# Designing a minibinder against an SDR dehydrogenase

A binder at this site faced two kinds of chemistry: a strand whose backbone offered hydrogen bonds, and a neighbouring surface where nonpolar side chains mingled with hydroxyls and charges. Covering the nonpolar groups meant displacing water without stranding the polar ones. The target was dehydrogenase/reductase SDR family member 6 from Clastoptera arizonana.

Target sequence: MVAVGLQGSIVNIASIAAEGMDMLCSYSLSKGAVKAFSRAVGKEMAQYGIRCNSISPGPIETTLLKPVSQDYGTALIANIPMKRFGKPQEVANLIKFLASEESSYINGTCVGIDGGL

Starting binder, 69 residues: GPLPLYIVADEGDRLRVARRPERPGGEELEEILRQMPPVEDVDSDEELLAAVERFHDRQAEILRERLAQ

Structure prediction before any mutation:
């Protein structure tokens, strides 16, 4: 077996729903925790050529029914500078990038993908 | 066909994804991820998208249930 500078990559995707209804405060805390975890694992595993990064999505379009009420959904979109939910494909594209060699010097970070929220 | 591209673990409160390396020597990463159940092999970018969709569908369901309380 040839010893090669093989790079592994772990991508953690945070859950916005786990933080409840206090969206701005809860989202900030979740983002901080996920970033700290990725930094710790990325530092420990760097000796093995393994990177660790995280993604903090904002509201993402789903195949399920819309939120409990249309008023909640309208209010949530109004708080997003880009005025729309993100698409699952947009999250998947970021996962692919962070998992690929194109992001080889990115380690221990958390990338928000939230339309500016 | 090509080897599986990703290893995915959906832990309910987060999704972990690792890209399967194209070169030998990626076993350490795969073993680390496989120690975290549930783990599935994902063979394509289309299947990765489906896993992302399922994860966000679950988050939307959890949020909807909390709002109904």
């Amino acid at each position: 077996m040839v010893a090669v500078g093989l790079q592994g990559s772990i991508v953690n995707i945070a859950s916005i729903a786990a933080e409840g209804m206090d969206m701005l405060c809860s989202y900030s805390l979740s983002k901080g925790a996920v970033k700290a975890f990725s930094r710790a694992v990325g530092k420990e595993m760097a000796q093995y050529g393994i990177r660790c990064n995280s993604i903090s999505p904002g509201p993402i379009e789903t195949t399920l029914l819309k939120p409990v009420s249309q008023d909640y959904g309208t209010a949530l979109i109004a708080n997003i500078p880009m005025k729309r939910f993100g698409k699952p494909q947009e999250v998947a594209n970021l996962i692919k990038f962070l998992a690929s060699e194109e992001s080889s010097y990115i380690n221990g970070t958390c990338v928000g993908i939230d339309g500016g929220l | 066909g090509p080897l599986p591209l990703y290893i995915v673990a959906d832990e309910g409160d987060r999704l972990r994804v690792a890209r399967r390396p194209e070169r030998p020597g990626g076993e350490e990463l795969e073993e680390i991820l496989r120690q975290m159940p549930p783990v599935e092999d994902v063979d394509s970018d289309e299947e990765l998208l489906a896993a992302v969709e399922r994860f966000h569908d679950r988050q939307a369901e959890i949020l909807r249930e909390r709002l109904a309380q």

All structures were computed, and every verdict on binding came from calculation rather than experiment.

The binder's second strand paired with target V11 and I13, while its second helix ran from target K96 past P88 to Y72. A script chose changes to the binder, applying each set to the best design so far, called the template.

## The paired strand and the second helix

D13Q + G25D + F55N sent computed binding sharply down. The model could not place this binder with confidence. Binder F55 had rested on target I13 and S15, a surface that the smaller, polar asparagine would probably cover poorly. Binder D13 had only grazed the target and G25 had no stable contact, though either change could have contributed.

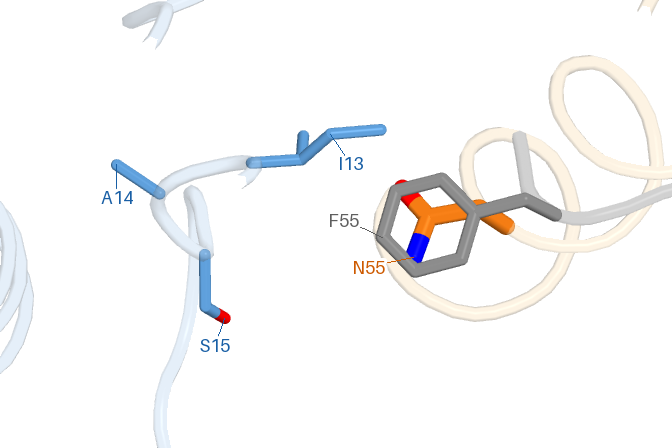
F55N near target I13, A14 and S15, with the old side chain gray, the new one orange and target residues blue. Throughout, dashed lines are the polar contacts of just the one model drawn; the description keeps to bonds found in a majority of the models.

With R14F + R19W + D45Q, predicted affinity decreased. Binder F14 reached target V34, and W19 exchanged packing on target A99 for a backbone hydrogen bond with S9. Binder Q45 hydrogen-bonded to target K96 but, being neutral, could not keep the aspartate's salt bridge, a plausible cost.

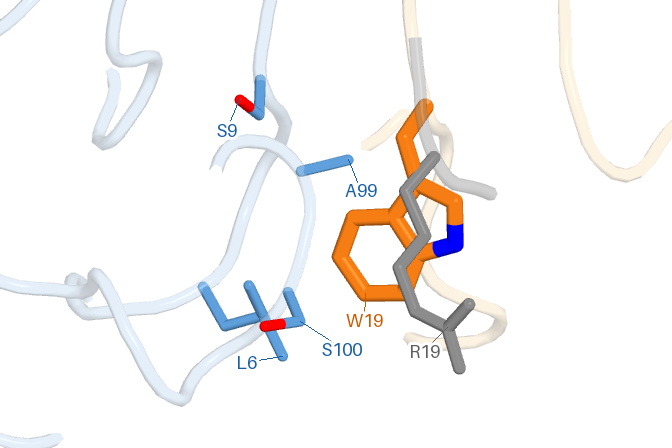
R19W beside target L6, S9, A99 and S100.

R16L + I32L + H56F increased predicted affinity and became the template. Binder H56 had lain against target P57 and I60, and phenylalanine also reached V91. A nonpolar ring plausibly suited this hydrophobic patch better than histidine, whose nitrogens need polar partners. Meanwhile binder L16 packed against target N12 where arginine had hydrogen-bonded, and L32 remained marginal. No change could be credited alone.

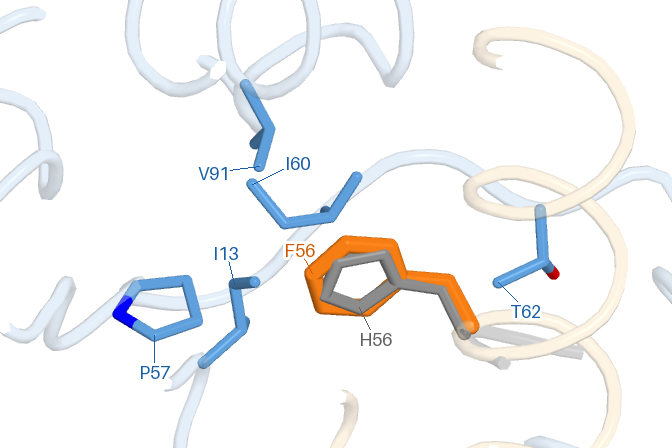
H56F among target I13, P57, I60, T62 and V91.

Computed binding went far down with L5A + F56D + Q59D. Binder D56 kept target I60 but lost P57 and V91, and probably paid heavily for holding a charge against nonpolar groups. Binder D59 added hydrogen bonds to target S15 and the backbone of I16, evidently without compensating. Binder position 5 had no lasting contact either way.

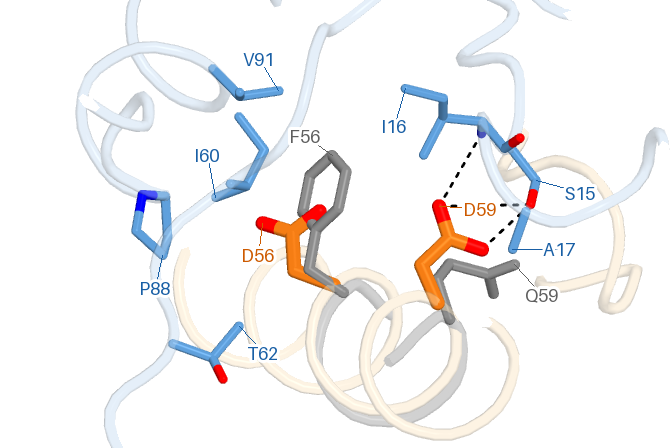
F56D and Q59D with target S15, I16, A17, I60 and V91.

Predicted affinity decreased for L15N + V17F + R64F. The strand pairing survived, but binder N15 lost leucine's packing on target I13. Binder F17 added packing on target V11 and I13, while F64 gave up arginine's contact with target P67. The pose shifted, perhaps to accommodate the larger ring at binder position 17.

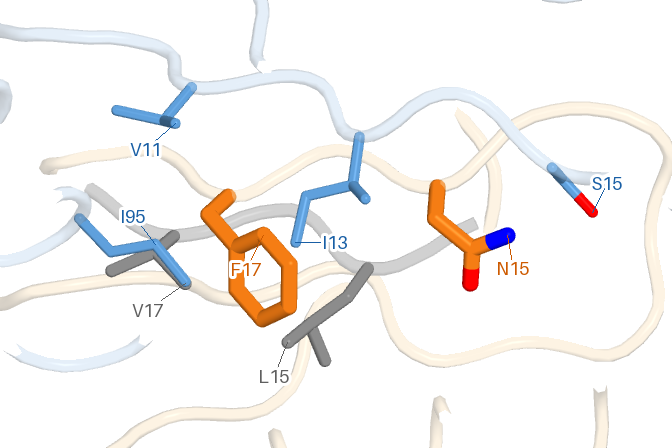
V17F and L15N beside target V11, I13, S15 and I95.

L49M + F56W + L63Y brought a large decrease in predicted affinity. Binder M49 retained target P88 and Q89, and Y63 added a hydrogen bond to target Y72. Binder W56, however, touched target T62 instead of V91, and binder V52 left target P88. Tryptophan may have been too bulky to let the helix settle.

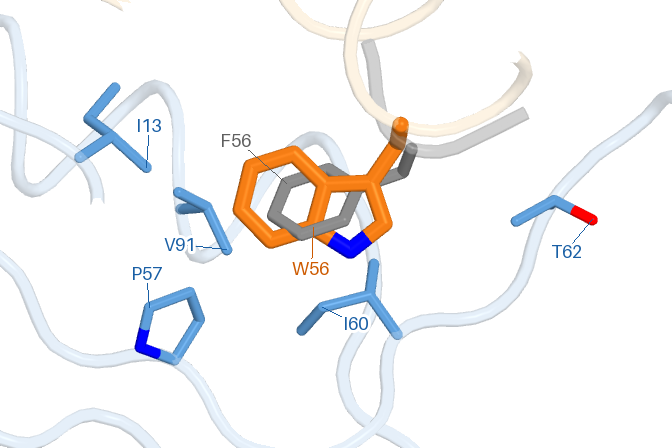
F56W among target I13, P57, I60, T62 and V91.

For V17N + L49Y + R66V, computed binding dropped steeply. No reliable pose emerged. Binder V17 had packed on target I95, a poor neighbour for asparagine, and tyrosine may have crowded the place of binder L49 against target P88 and Q89. Binder R66 had only brushed the target.

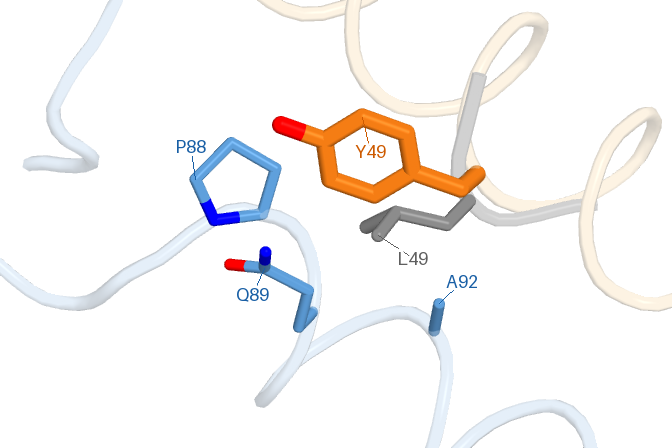
L49Y next to target P88, Q89 and A92.

## Polar and nonpolar contacts along the helix

D45Q + E53L + Q59D lowered computed binding. Binder L53 kept target P88 and reached T62, and D59 again hydrogen-bonded to target S15 and I16. Binder Q45 lost the salt bridge and scarcely met target K96. This second decline involving D45Q suggested that the charge pair mattered, although neither design isolated it.

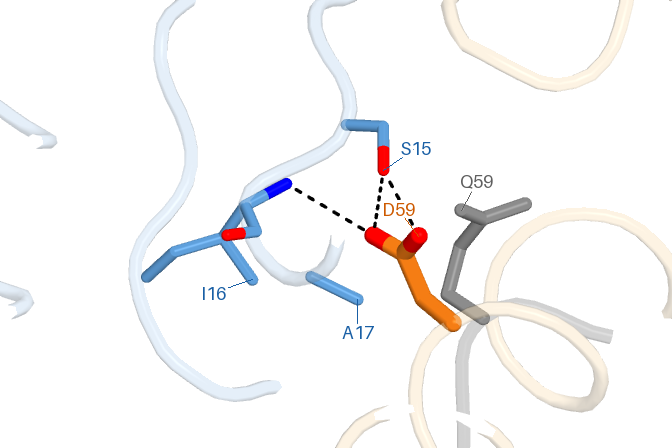
Q59D beside target S15, I16 and A17.

Predicted affinity held about level with D57L + I62V + R64H, and the template was kept. Binder L57 still packed on target L64 but lost the aspartate's hydrogen bonds to T63. Binder H64 left target P67, and position 62 had no persistent contact before or after. The lost hydrogen bonds seemed dispensable, perhaps because water could replace them.

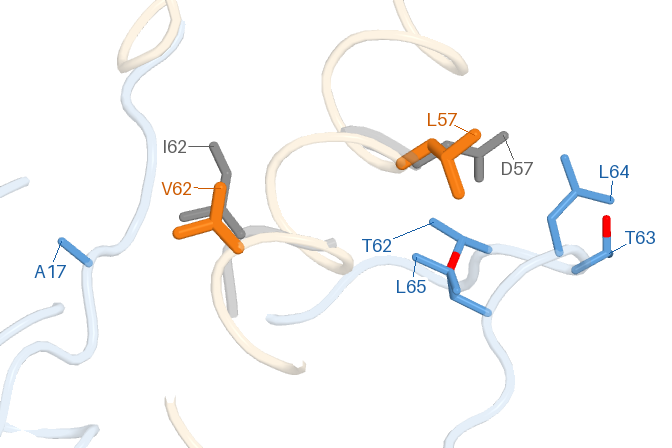
D57L and I62V near target A17, T62, T63, L64 and L65.

P21V + L29H + F56L left computed binding essentially unchanged and was not adopted. Binder L56 retained only target I60, as aspartate had, but carried no charge. Binder V21 gained a backbone hydrogen bond with target G5, while H29 kept target I50 and hydrogen-bonded to the backbones of L6 and Y48. These gains may have offset the smaller side chain at binder position 56.

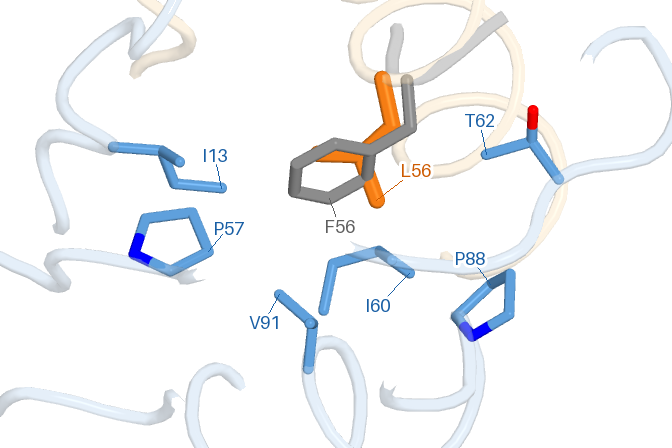
F56L among target I13, P57, I60, P88 and V91.

R14D + G25F + E53M decreased predicted affinity greatly. The binding arrangement became too uncertain to interpret. Binder E53 had packed on target P88, R14 had lightly touched target N12, I13 and F37, and G25 had no stable partner. These modest contacts did not explain the loss, though replacing glycine may have strained the binder's fold.

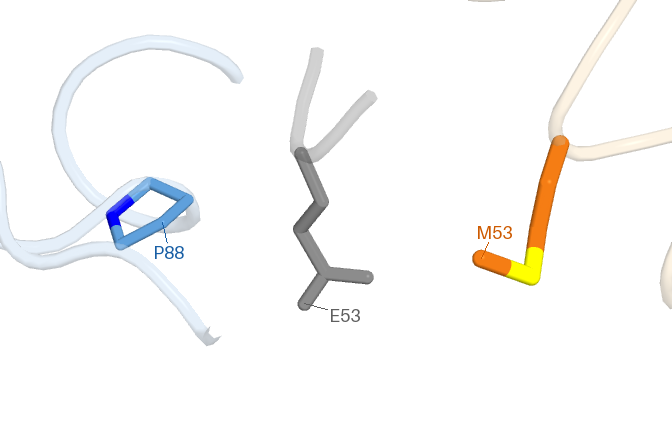
E53M near target P88, with the variant laid onto the template's pose.

## The rim of the interface

Computed binding went up with R23E + E31R + P38S, which became the template. None of the new side chains held a steady target contact, and of the old ones only R23 had brushed target V4. Elsewhere, binder R19, P21 and E22 gained packing on target L6, G8 and G5, respectively. Altered charges or loop flexibility may have seated this edge better, but the effect appeared indirect.

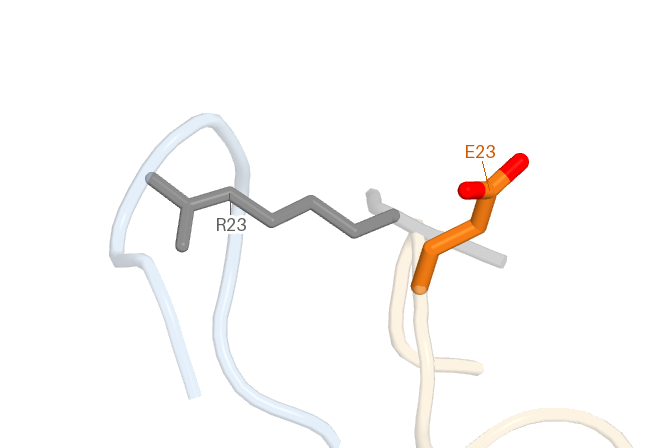
R23E, with the old binder laid onto the new pose and no target residue near enough to draw.

With I7V + E27R + Q59A, computed binding went down. Binder A59 lost glutamine's hydrogen bond and most of its packing with target S15. Binder positions 7 and 27 had no regular target partners, yet the contacts of binder R19 with target L6 and binder E22 with target G5 disappeared.

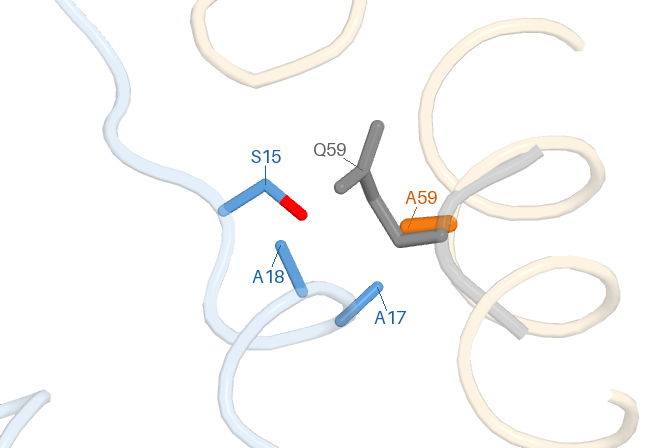
Q59A near target S15, A17 and A18.

Y6A + E47A + Q59A made little difference to predicted affinity, so the template stayed. Binder A6 lost tyrosine's faint touch on target K96 and A99, position 47 remained without a partner, and A59 again gave up the hydrogen bond to target S15. That bond therefore seemed inessential, and the previous decline more likely involved I7V or E27R.

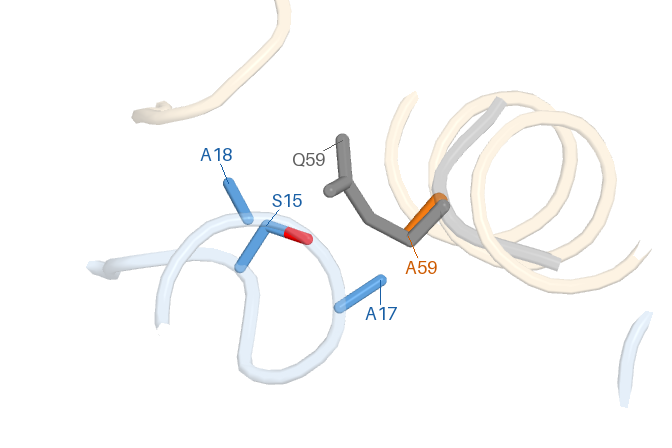
Q59A alongside target S15, A17 and A18.

## The strand and its flanking helices

Predicted affinity decreased sharply for L15S + A60K + R64F. Binder S15 lost both packing and backbone pairing with target I13, binder V17 came away from target V11 and I95, and the pose moved. Binder K60 hydrogen-bonded to target T62 and the K66 backbone, and F64 spread over target K66, P67 and V68. These additions apparently could not replace the paired strand.

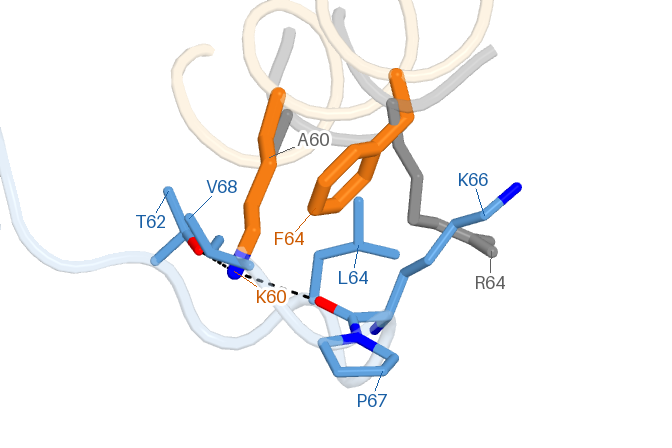
A60K and R64F with target T62, L64, K66, P67 and V68.

L15F + L29Y + R64W took computed binding down. The aromatic side chains preserved the old contacts: binder F15 with target I13, W64 with target V68, and Y29 with target I10 and I50, now joined by G8. However, binder R19, P21 and E22 lost their hold on target L6, G8 and G5, suggesting that extra bulk displaced that edge.

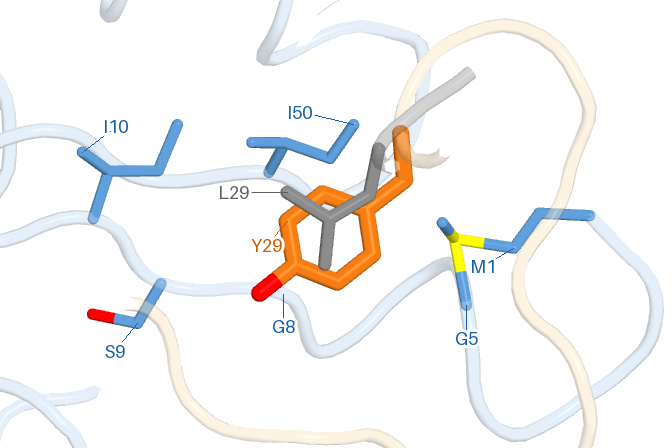
L29Y near target G5, G8, S9, I10 and I50.

A large fall in computed binding followed L3P + L16R + M36P. The restored binder R16 packed on target I10 as well as N12, while positions 3 and 36 still lacked stable contacts. The same edge contacts with target G5, L6 and G8 vanished. Proline restricts the backbone and may have reshaped the binder's loops, so arginine could not be singled out.

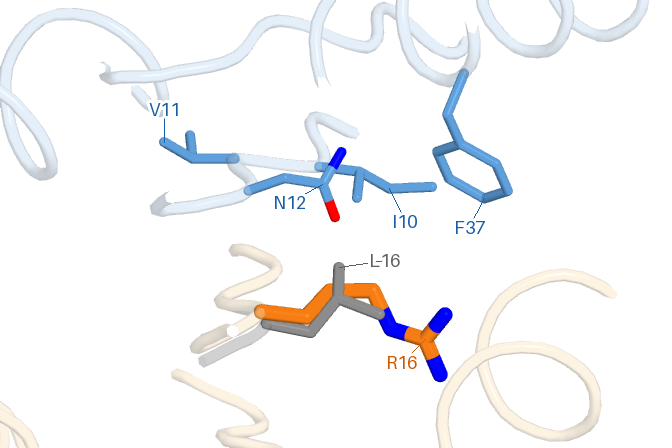
L16R beside target I10, V11, N12 and F37.

E23S + P24Y + L48F reduced predicted affinity substantially. Binder S23 and Y24 only skimmed the target around Q7, and F48 added target A92 to leucine's contacts with I95 and K96. Packing was lost between binder D45 and target K96, and at target G5 and G8. The ring may have crowded the helix, or the loop changes may have unsettled the edge.

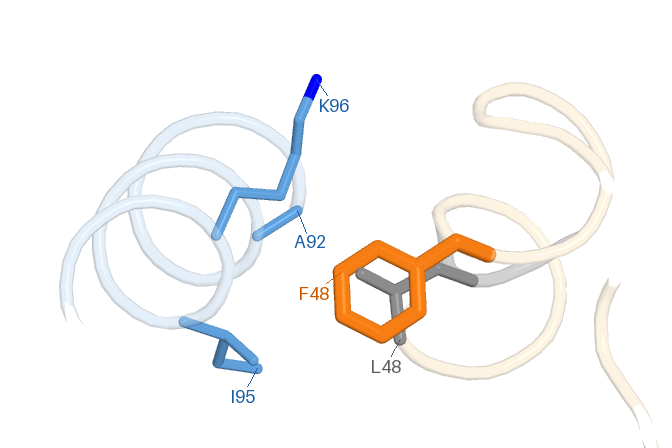
L48F against target A92, I95 and K96.

## What this target wants from a binder

The best design carried R16L + I32L + H56F and R23E + E31R + P38S. Its predicted affinity was far above that of the start, and its interface was modelled with confidence.

Final sequence: GPLPLYIVADEGDRLLVARRPEEPGGEELERLLRQMPSVEDVDSDEELLAAVERFFDRQAEILRERLAQ

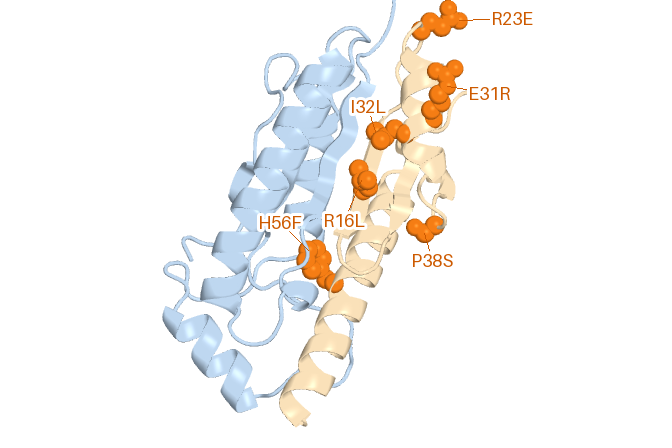
The final complex, with the target pale blue, the binder pale orange and side chains differing from the start as orange spheres.

Because changes came in groups, preferences at single positions remained inferences. The predictions favored a strand paired with target V11 and I13, using moderately sized hydrophobic side chains: binder L15 on target I13 and binder V17 on target I95. They also favored keeping binder R19, P21 and E22 seated against the target's G5 to G8 stretch, with binder L29 on target I10 and I50.

Along the helix, the predictions favored binder F56 against target P57, I60 and V91, with leucine tolerated in one combination. Binder L48, L49, V52 and F55 supplied nonpolar packing around it, L63 and L67 covered target Y72, and acidic D45 paired with target K96. The hydrogen bonds of binder D57 and Q59 appeared optional.

The predictions argued against polar or charged replacements at binder positions 15, 17, 55 and 56, against larger aromatic side chains at 15, 17, 48, 49 and 56, and against neutralizing D45. Extra contacts offered little when the strand pairing or existing packing was disturbed.